The target is a large secreted protein from Mycobacteriaceae, or possibly one domain of it: MRTLLALTAAVLAVSTAPAASAETAVLPERPGGAGVVFTDNPAIVDPLPMRAESFSRVADDRAVAVHFTTGTPQCYGVHATVAETPETVTVDLRSGTLPEAVGQACILIAVAGTVDVPLQNPLGARQVLTAF

The starting binder is a nanobody: QVQLVESGGGLVQAGGSLRLSCTASGRTSSIKAMAWFRQAPGKERDRVSAIDLSTGTTWYHDSVKGRFTISRDNAKNTVYLQMNSLKPEDTAVYYCAASTTSSLSSFPGPFYWGQGTQVTVSS

Here is the predicted structure of the unmutated complex.
């Protein structure tokens, strides 16, 4: 009974293999306004974790603009979720192939991208972290 | 889960050579392919070369074929880019990338990126 509950609590922090846990890092704040705008896409194929590079504040403080590098938006998309506490916002960013691009030849370049990620609460003074 | 560290960049005269290294650490068993990209100021970050880590199959951009060679040392989790007959247009920041897929005919994402190493070729 106790071992089952301990394992499920560890999954909120990661528990599926020897010492496999989600890593986080501080996501530095940088000026926005550059980069290709991506729209959040939960339907991307084969999504895998991607480390965000920076974030910017948005005007109403109820989202963060998250900056990254991935392939072109004609072939690739991103999906972002957040975990919020009173002290932190942790961004989980994934990248994958657009469903409509599966099996296509894609241009072999990487682009700087940005995606607006909504928050439940205003960002305020909270620290922003990236999962990867 | 994976960190990539590039080294070996520097300043070299046209016609010279450099060898770049990229060492992966962390959960490296999931990496199936590695690549070199380069980005000059104001330009896109283009793939220069790639290698499938299980088969050793390589890919080169036409602009570097015959001059650049990608190779691997799987025991050290390291790939190399030997760059010979360097030209001023090879000047760029060179980035190592690693992928959990092995397709070399596309841009295999998602990517882990290194921080980059500067290569400058003077005339």
């Amino acid at each position: 009974m106790r071992t089952l509950l301990a394992l499920t609590a560890a999954v909120l922090a990661v528990s599926t293999a020897p010492a496999a846990s989600a890593e986080t890092a501080v996501l530095p704040e940088r000026p926005g306004g550059a980069g290709v705008v991506f729209t959040d896409n939960p339907a991307i194929v084969d999504p895998l974790p991607m480390r965000a590079e920076s974030f910017s504040r948005v005007a109403d403080d109820r989202a963060v603009a998250v900056h990254f590098t991935t392939g072109t938006p004609q072939c690739y998309g991103v999906h972002a979720t957040v975990a919020e506490t009173p002290e932190t916002v942790t961004v989980d960013l994934r990248s994958g192939t657009l469903p409509e691009a599966v099996g296509q030849a894609c241009i072999l370049i990487a682009v700087a991208g940005t995606v607006d990620v909504p928050l439940q609460n205003p960002l305020g003074a909270r620290q922003v972290l990236t999962a990867f | 889960q994976v960190q990539l560290v590039e080294s070996g960049g520097g300043l070299v005269q046209a016609g010279g050579s450099l060898r770049l290294s990229c060492t992966a650490s962390g959960r490296t068993s999931s990496i199936k392919a590695m690549a070199w990209f380069r980005q000059a100021p104001g330009k896109e970050r283009d793939r220069v070369s790639a290698i499938d880590l299980s088969t050793g199959t390589t890919w080169y951009h036409d602009s570097v074929k015959g001059r650049f060679t990608i190779s691997r040392d799987n025991a050290k989790n390291t790939v190399y880019l030997q760059m010979n007959s360097l030209k001023p247009e090879d000047t760029a920041v060179y980035y190592c990338a690693a992928s959990t897929t092995s397709s070399l005919s596309s841009f295999p994402g998602p990517f882990y990126w290194g921080q980059g190493t500067q290569v400058t070729v003077s005339s």

Residues are numbered sequentially along each chain, not by an antibody scheme. At the outset, the binder's framework lies against target L108, I109 and A110, while its CDR3 loop reaches target L48 and Y76. Nothing here is measured: structures and effects on binding are all computed. Each trial swaps binder residues in the template, the best design so far.

## Trial 1

In CDR3, S106 grazes target Y76 and L108, and F111 grazes target G71. Does S106R with F111P favour binding or disfavour it?

Prediction: Neither, it seems, and the template stays. R106 forms a salt bridge with target D46, hydrogen-bonds to its backbone and packs on target L48. P111 brushes target R51. An exposed salt bridge may barely repay the cost of shedding water.

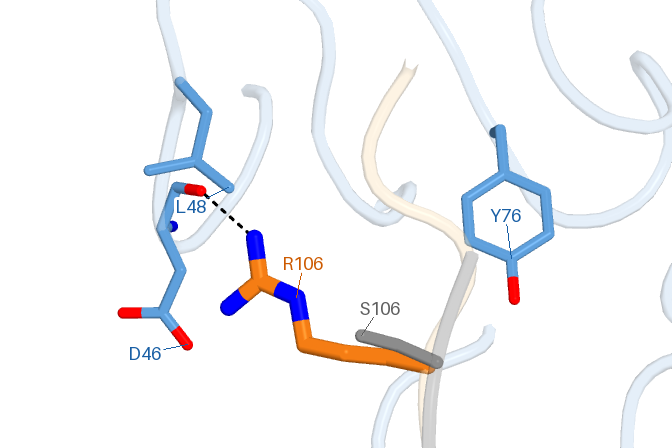
S106R near target D46, L48 and Y76, with the old side chain gray, the new one orange and target residues blue. The close-ups each come from a single predicted structure, whose polar contacts are dashed; the text follows the consensus of the predictions, so the two can differ.

## Trial 2

CDR3's T100 rests on target L48, and F111 has only its light contact with target G71. Is T100L with F111A neutral for binding?

Prediction: No, it's beneficial, and this becomes the template. L100 still packs on target L48, and A111 skims target M50. Binder P108 gains packing on target G71 and A110, though binder F107 loses its backbone hydrogen bond to target Y76. Leucine may suit its greasy neighbour, or the smaller alanine may let the loop settle.

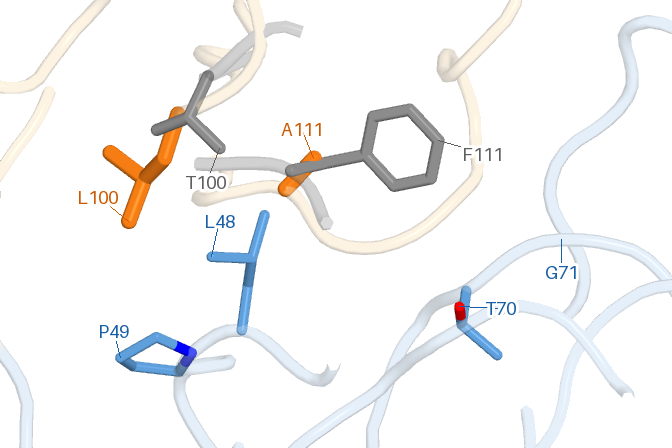
T100L and F111A beside target L48, P49, T70 and G71.

## Trial 3

S106 lightly touches target Y76. P108, also in CDR3, shares a backbone hydrogen bond with target G71 and packs on target G71, L108, I109 and A110. In your view, does S106T with P108S make the binder stick better?

Prediction: No, binding is much worse, and no reliable pose emerges. Serine lacks proline's rigid, nonpolar ring, a plausible loss in this loop, though T106 may contribute.

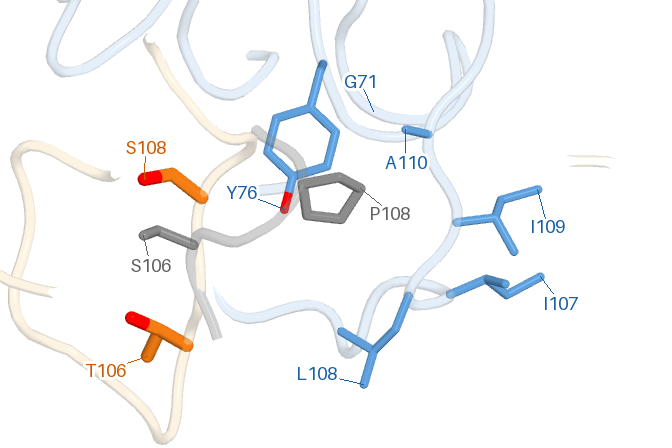
S106T and P108S near target G71, Y76 and I107 to A110.

## Trial 4

CDR2's W59 lies on target L108, while P108 nestles between target G71 and the L108 to A110 stretch. Does W59F with P108Y improve recognition of the target?

Prediction: No, recognition worsens sharply, leaving the binder's placement uncertain. Tyrosine may crowd proline's niche, and phenylalanine may cover target L108 less fully.

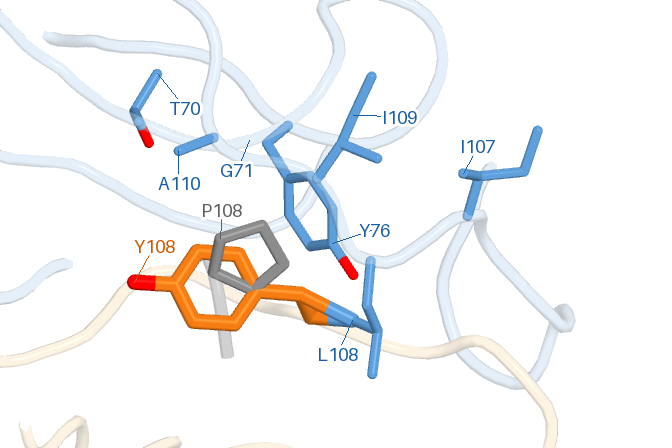
P108Y near target T70, G71, Y76 and I107 to A110.

## Trial 5

In CDR3, P110 packs on target L48 and S95, and Y112 grazes target P49 and F132. Is P110R with Y112H enhancing, neutral or detrimental for affinity?

Prediction: Detrimental. R110 keeps the packing and hydrogen-bonds to the backbone of target D46 and S95, while binder G109 bonds to target T70 and S95. H112 makes no lasting contact. The added bonds may not offset confining a flexible, charged side chain or losing the tyrosine.

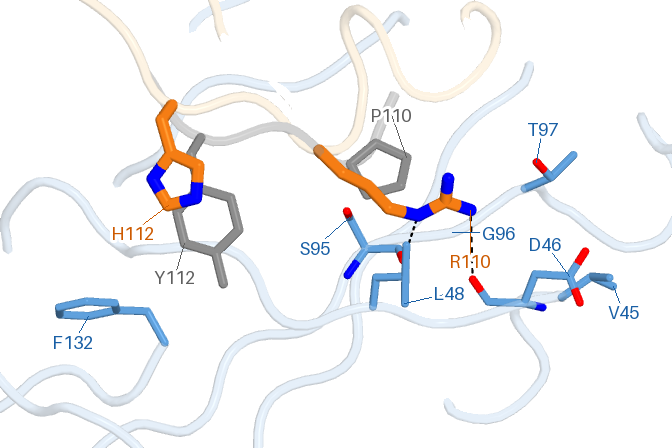
P110R and Y112H with target D46, L48, S95 and F132.

## Trial 6

CDR3's F107 just brushes target Y76 and L108. Does F107N favour binding or disfavour it?

Prediction: It strongly disfavours it, and the model cannot place the binder with confidence. Such light contacts hardly explain the loss; perhaps the ring supports this version of the loop.

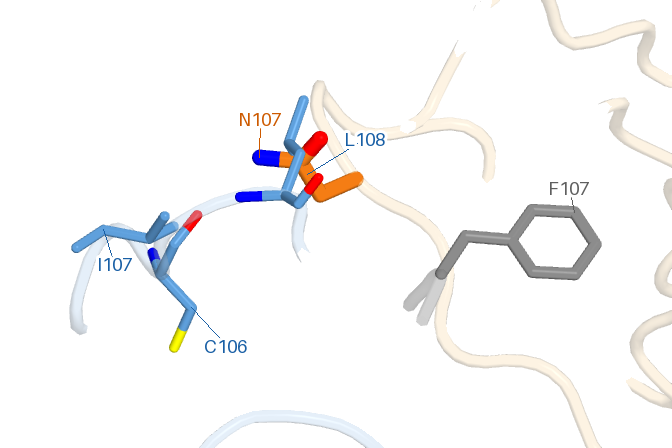
F107N near target C106, I107 and L108.

## Trial 7

CDR1's R27 skims target S21, and CDR3's G109 skims target T70, G71 and Y76. Is R27T with G109N a neutral change?

Prediction: No, it's highly detrimental, with no dependable pose. Glycine may permit a bend or close approach that asparagine hinders, but the lost arginine could matter too.

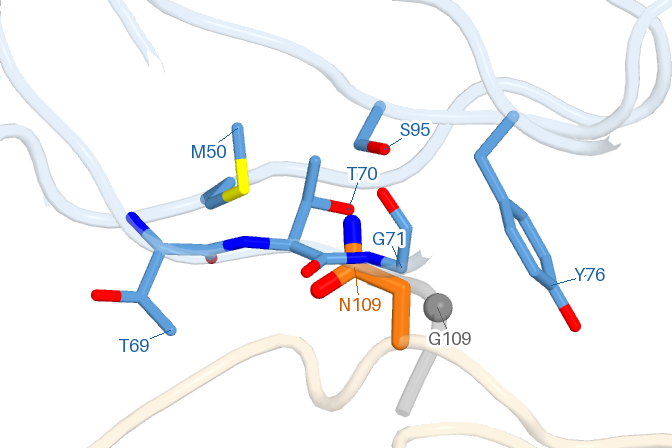
G109N among target T69, T70, G71, Y76 and S95.

## Trial 8

L100 packs on target L48, and P108 sits against target G71 and L108 to A110. Would you expect L100R with P108A to make the binder stick better?

Prediction: No, binding is worse. The pose shifts: R100 hydrogen-bonds to the backbone of target F132 and packs on that residue, as does binder Y112. A108 only grazes target S95, where binder P110 loses its packing. The new contacts apparently fail to replace the old nonpolar ones.

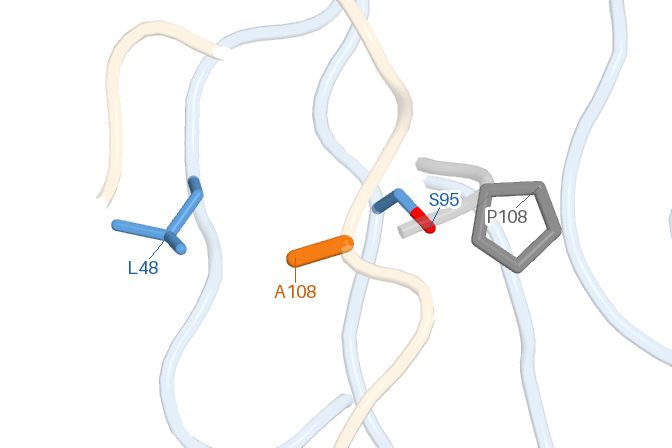
P108A near target L48 and S95.

## Trial 9

L100 leans on target L48, and G109 lies lightly against target T70, G71 and Y76. Does L100V with G109W confer improved recognition?

Prediction: No, recognition worsens. V100 stays on target L48, and W109 spreads across target T70, G71, Y76 and L108 to A110. But the pose moves, and binder P108 loses its packing on target G71, L108 and I109. Tryptophan seems to displace a neighbour that already fitted.

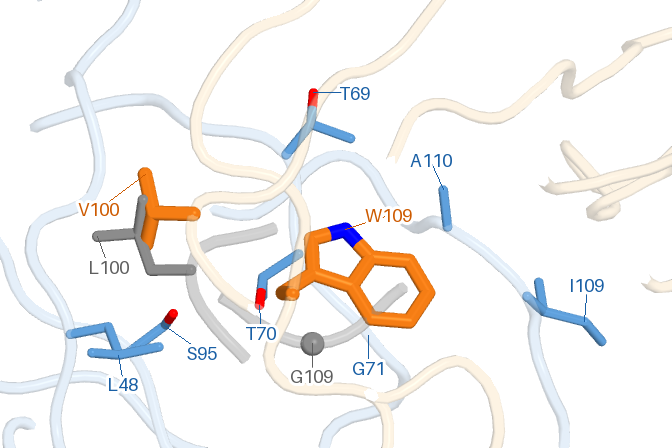
L100V and G109W with target L48, T70, G71, I109 and A110.

## Trial 10

F107 has glancing contact with target Y76 and L108. How would you classify F107Y for affinity: enhancing, neutral or detrimental?

Prediction: Severely detrimental, and no convincing pose remains. Only a hydroxyl is added, so keeping an aromatic ring is apparently not enough here. The contacts do not show why.

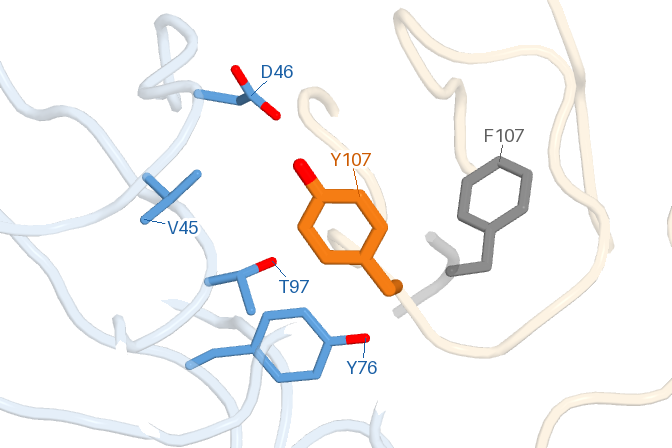
F107Y near target V45, D46, Y76 and T97.

## Trial 11

Along CDR3, T101 grazes target L48, F107 target Y76 and L108, and A111 target M50. P108 packs on target G71 and L108 to A110. Together, do T101S, F107M, P108A and A111K favour binding or disfavour it?

Prediction: They heavily disfavour it, and the pose is unresolved. Losing two rings may unsettle the loop, but no single swap can be blamed.

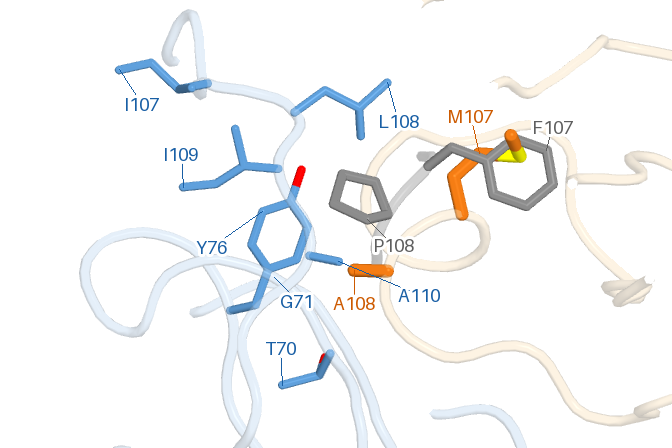
F107M and P108A near target G71, Y76 and I107 to A110.

## Trial 12

T101 makes only faint contact with target L48. Is T101S by itself neutral for binding?

Prediction: No, it's highly beneficial, and this becomes the template. S101 touches target L48 just as faintly, while binder Y112 now packs on target F132. Removing a methyl group may ease the loop into place, though the contacts barely account for so large a gain.

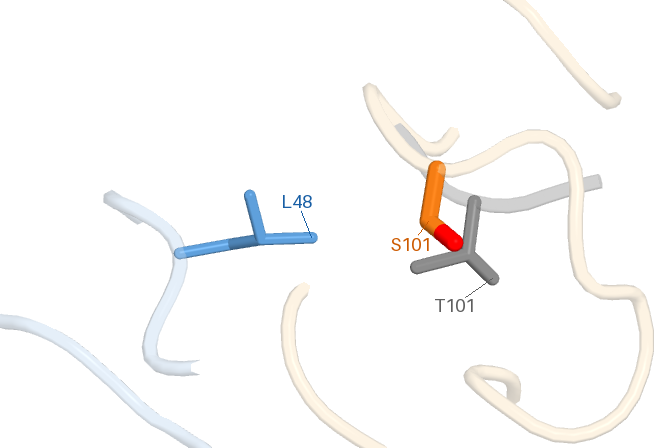
T101S beside target L48.

## Trial 13

With S101 in the template, F107 still brushes target Y76 and L108. Do you think F107N now makes the binder stick better?

Prediction: No, binding is far worse, again without a trustworthy pose. S101 apparently does not free the loop from its dependence on phenylalanine.

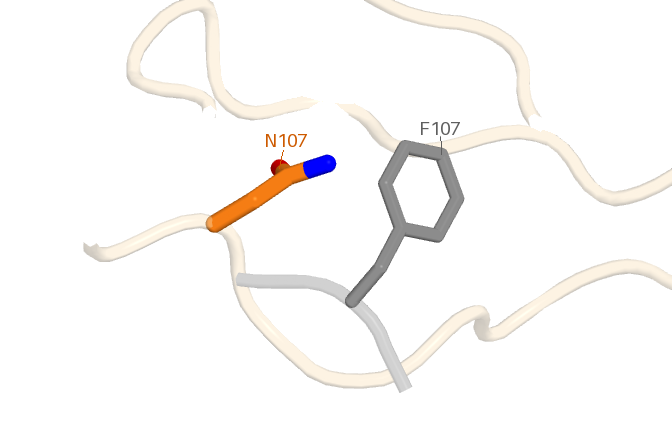
F107N, with no target residue close enough to draw.

## Trial 14

S106 grazes target Y76, and F107 target Y76 and L108. P108 packs on target G71, Y76 and L108 to A110, and P110 on target L48 and S95. Do S106N, F107N, P108A and P110L together improve recognition?

Prediction: Yes, recognition improves greatly, and this becomes the template. N107 packs on target Y76 and L108, and hydrogen-bonds through its backbone to target Y76 and through its side chain to the backbone of target I109. N106, A108 and L110 touch the target only lightly, and binder Q1 gains packing on target A25.

F107N fails alone, so the swaps appear to cooperate. Removing both prolines may let the loop reshape and position asparagine's amide.

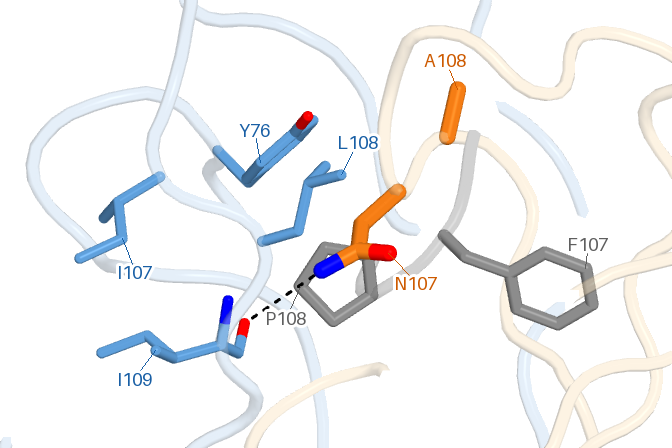
F107N and P108A near target Y76, I107, L108 and I109.

## Trial 15

L100 now rests on target P49. Is L100I enhancing, neutral or detrimental for affinity?

Prediction: Strongly detrimental, even though I100 packs on both target L48 and P49. Isoleucine branches next to the backbone, which may strain the loop. Threonine and valine share that branching and also appear in poorer designs, though alongside other differences.

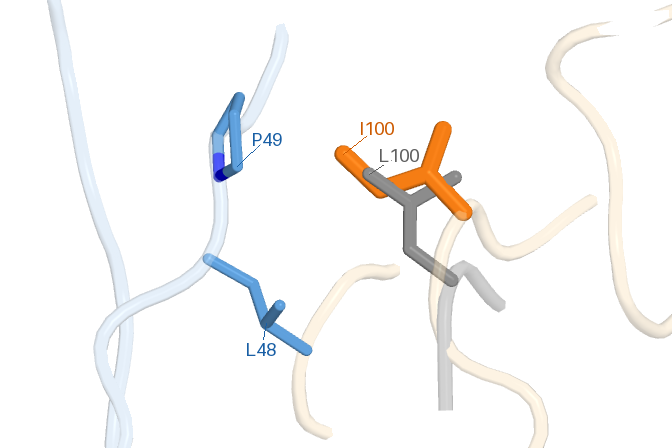
L100I against target L48 and P49.

## Trial 16

R27 now packs on target E23, forms a salt bridge with it and hydrogen-bonds to the backbone of target A20. A108 grazes target Y76. Does R27N with A108P favour binding or disfavour it?

Prediction: It markedly disfavours it. N27 holds no stable contact, and although P108 packs on target L108, the pose shifts and binder W113 loses its hydrogen bond to target T69. Asparagine cannot match arginine's reach or charge, and proline may no longer suit the altered loop.

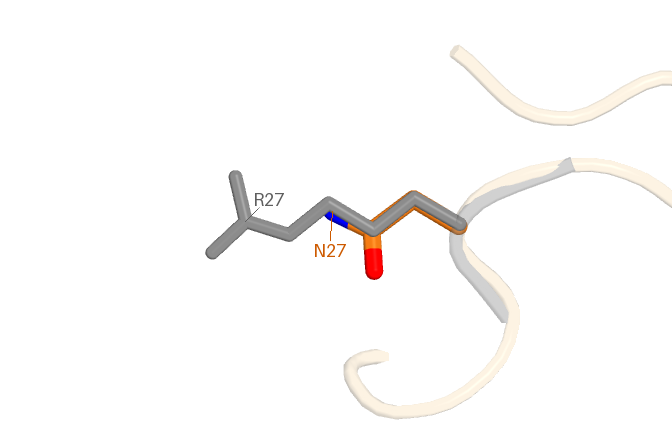
R27N, with no target residue close enough to draw.

## What this target wants

The best design overall comes from trial 14 and is predicted to bind far better than the start. It carries T100L, T101S, S106N, F107N, P108A, P110L and F111A: QVQLVESGGGLVQAGGSLRLSCTASGRTSSIKAMAWFRQAPGKERDRVSAIDLSTGTTWYHDSVKGRFTISRDNAKNTVYLQMNSLKPEDTAVYYCAASLSSSLSNNAGLAYWGQGTQVTVSS

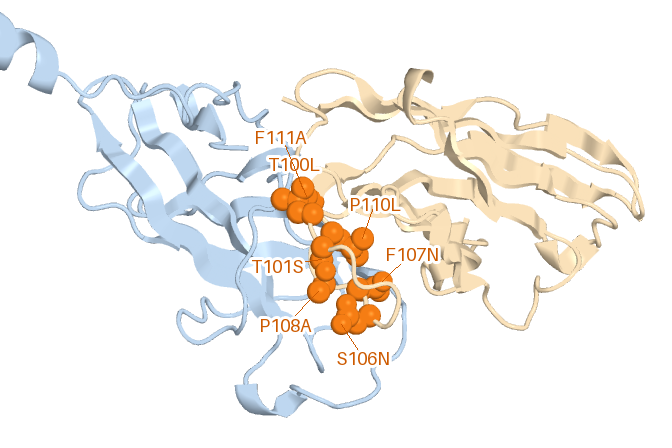
The final complex, with the target pale blue, the binder pale orange and changed side chains as orange spheres.

The predictions favour a nonpolar cover for target L108 to A110, supplied by binder F37, W59 and W113 with packing from E44, R45 and R47. The backbones of binder R45 and R47 also bond to this stretch. Elsewhere, target R51 meets binder Q1, V2, A111 and Y112, and target E23 pairs with the positive charge of binder R27. Most of these positions are never tested singly.

In CDR3, the predictions favour leucine at 100 against target P49, a small serine at 101, and asparagine at 107 between target Y76 and I109, the last only in company with N106, A108 and L110. They argue against isoleucine at 100 and lone replacements of F107, and, less directly, against bulk at 108 or 109 and the loss of R27. Extra contacts do not guarantee better predicted binding; the fit of the whole loop appears to matter more.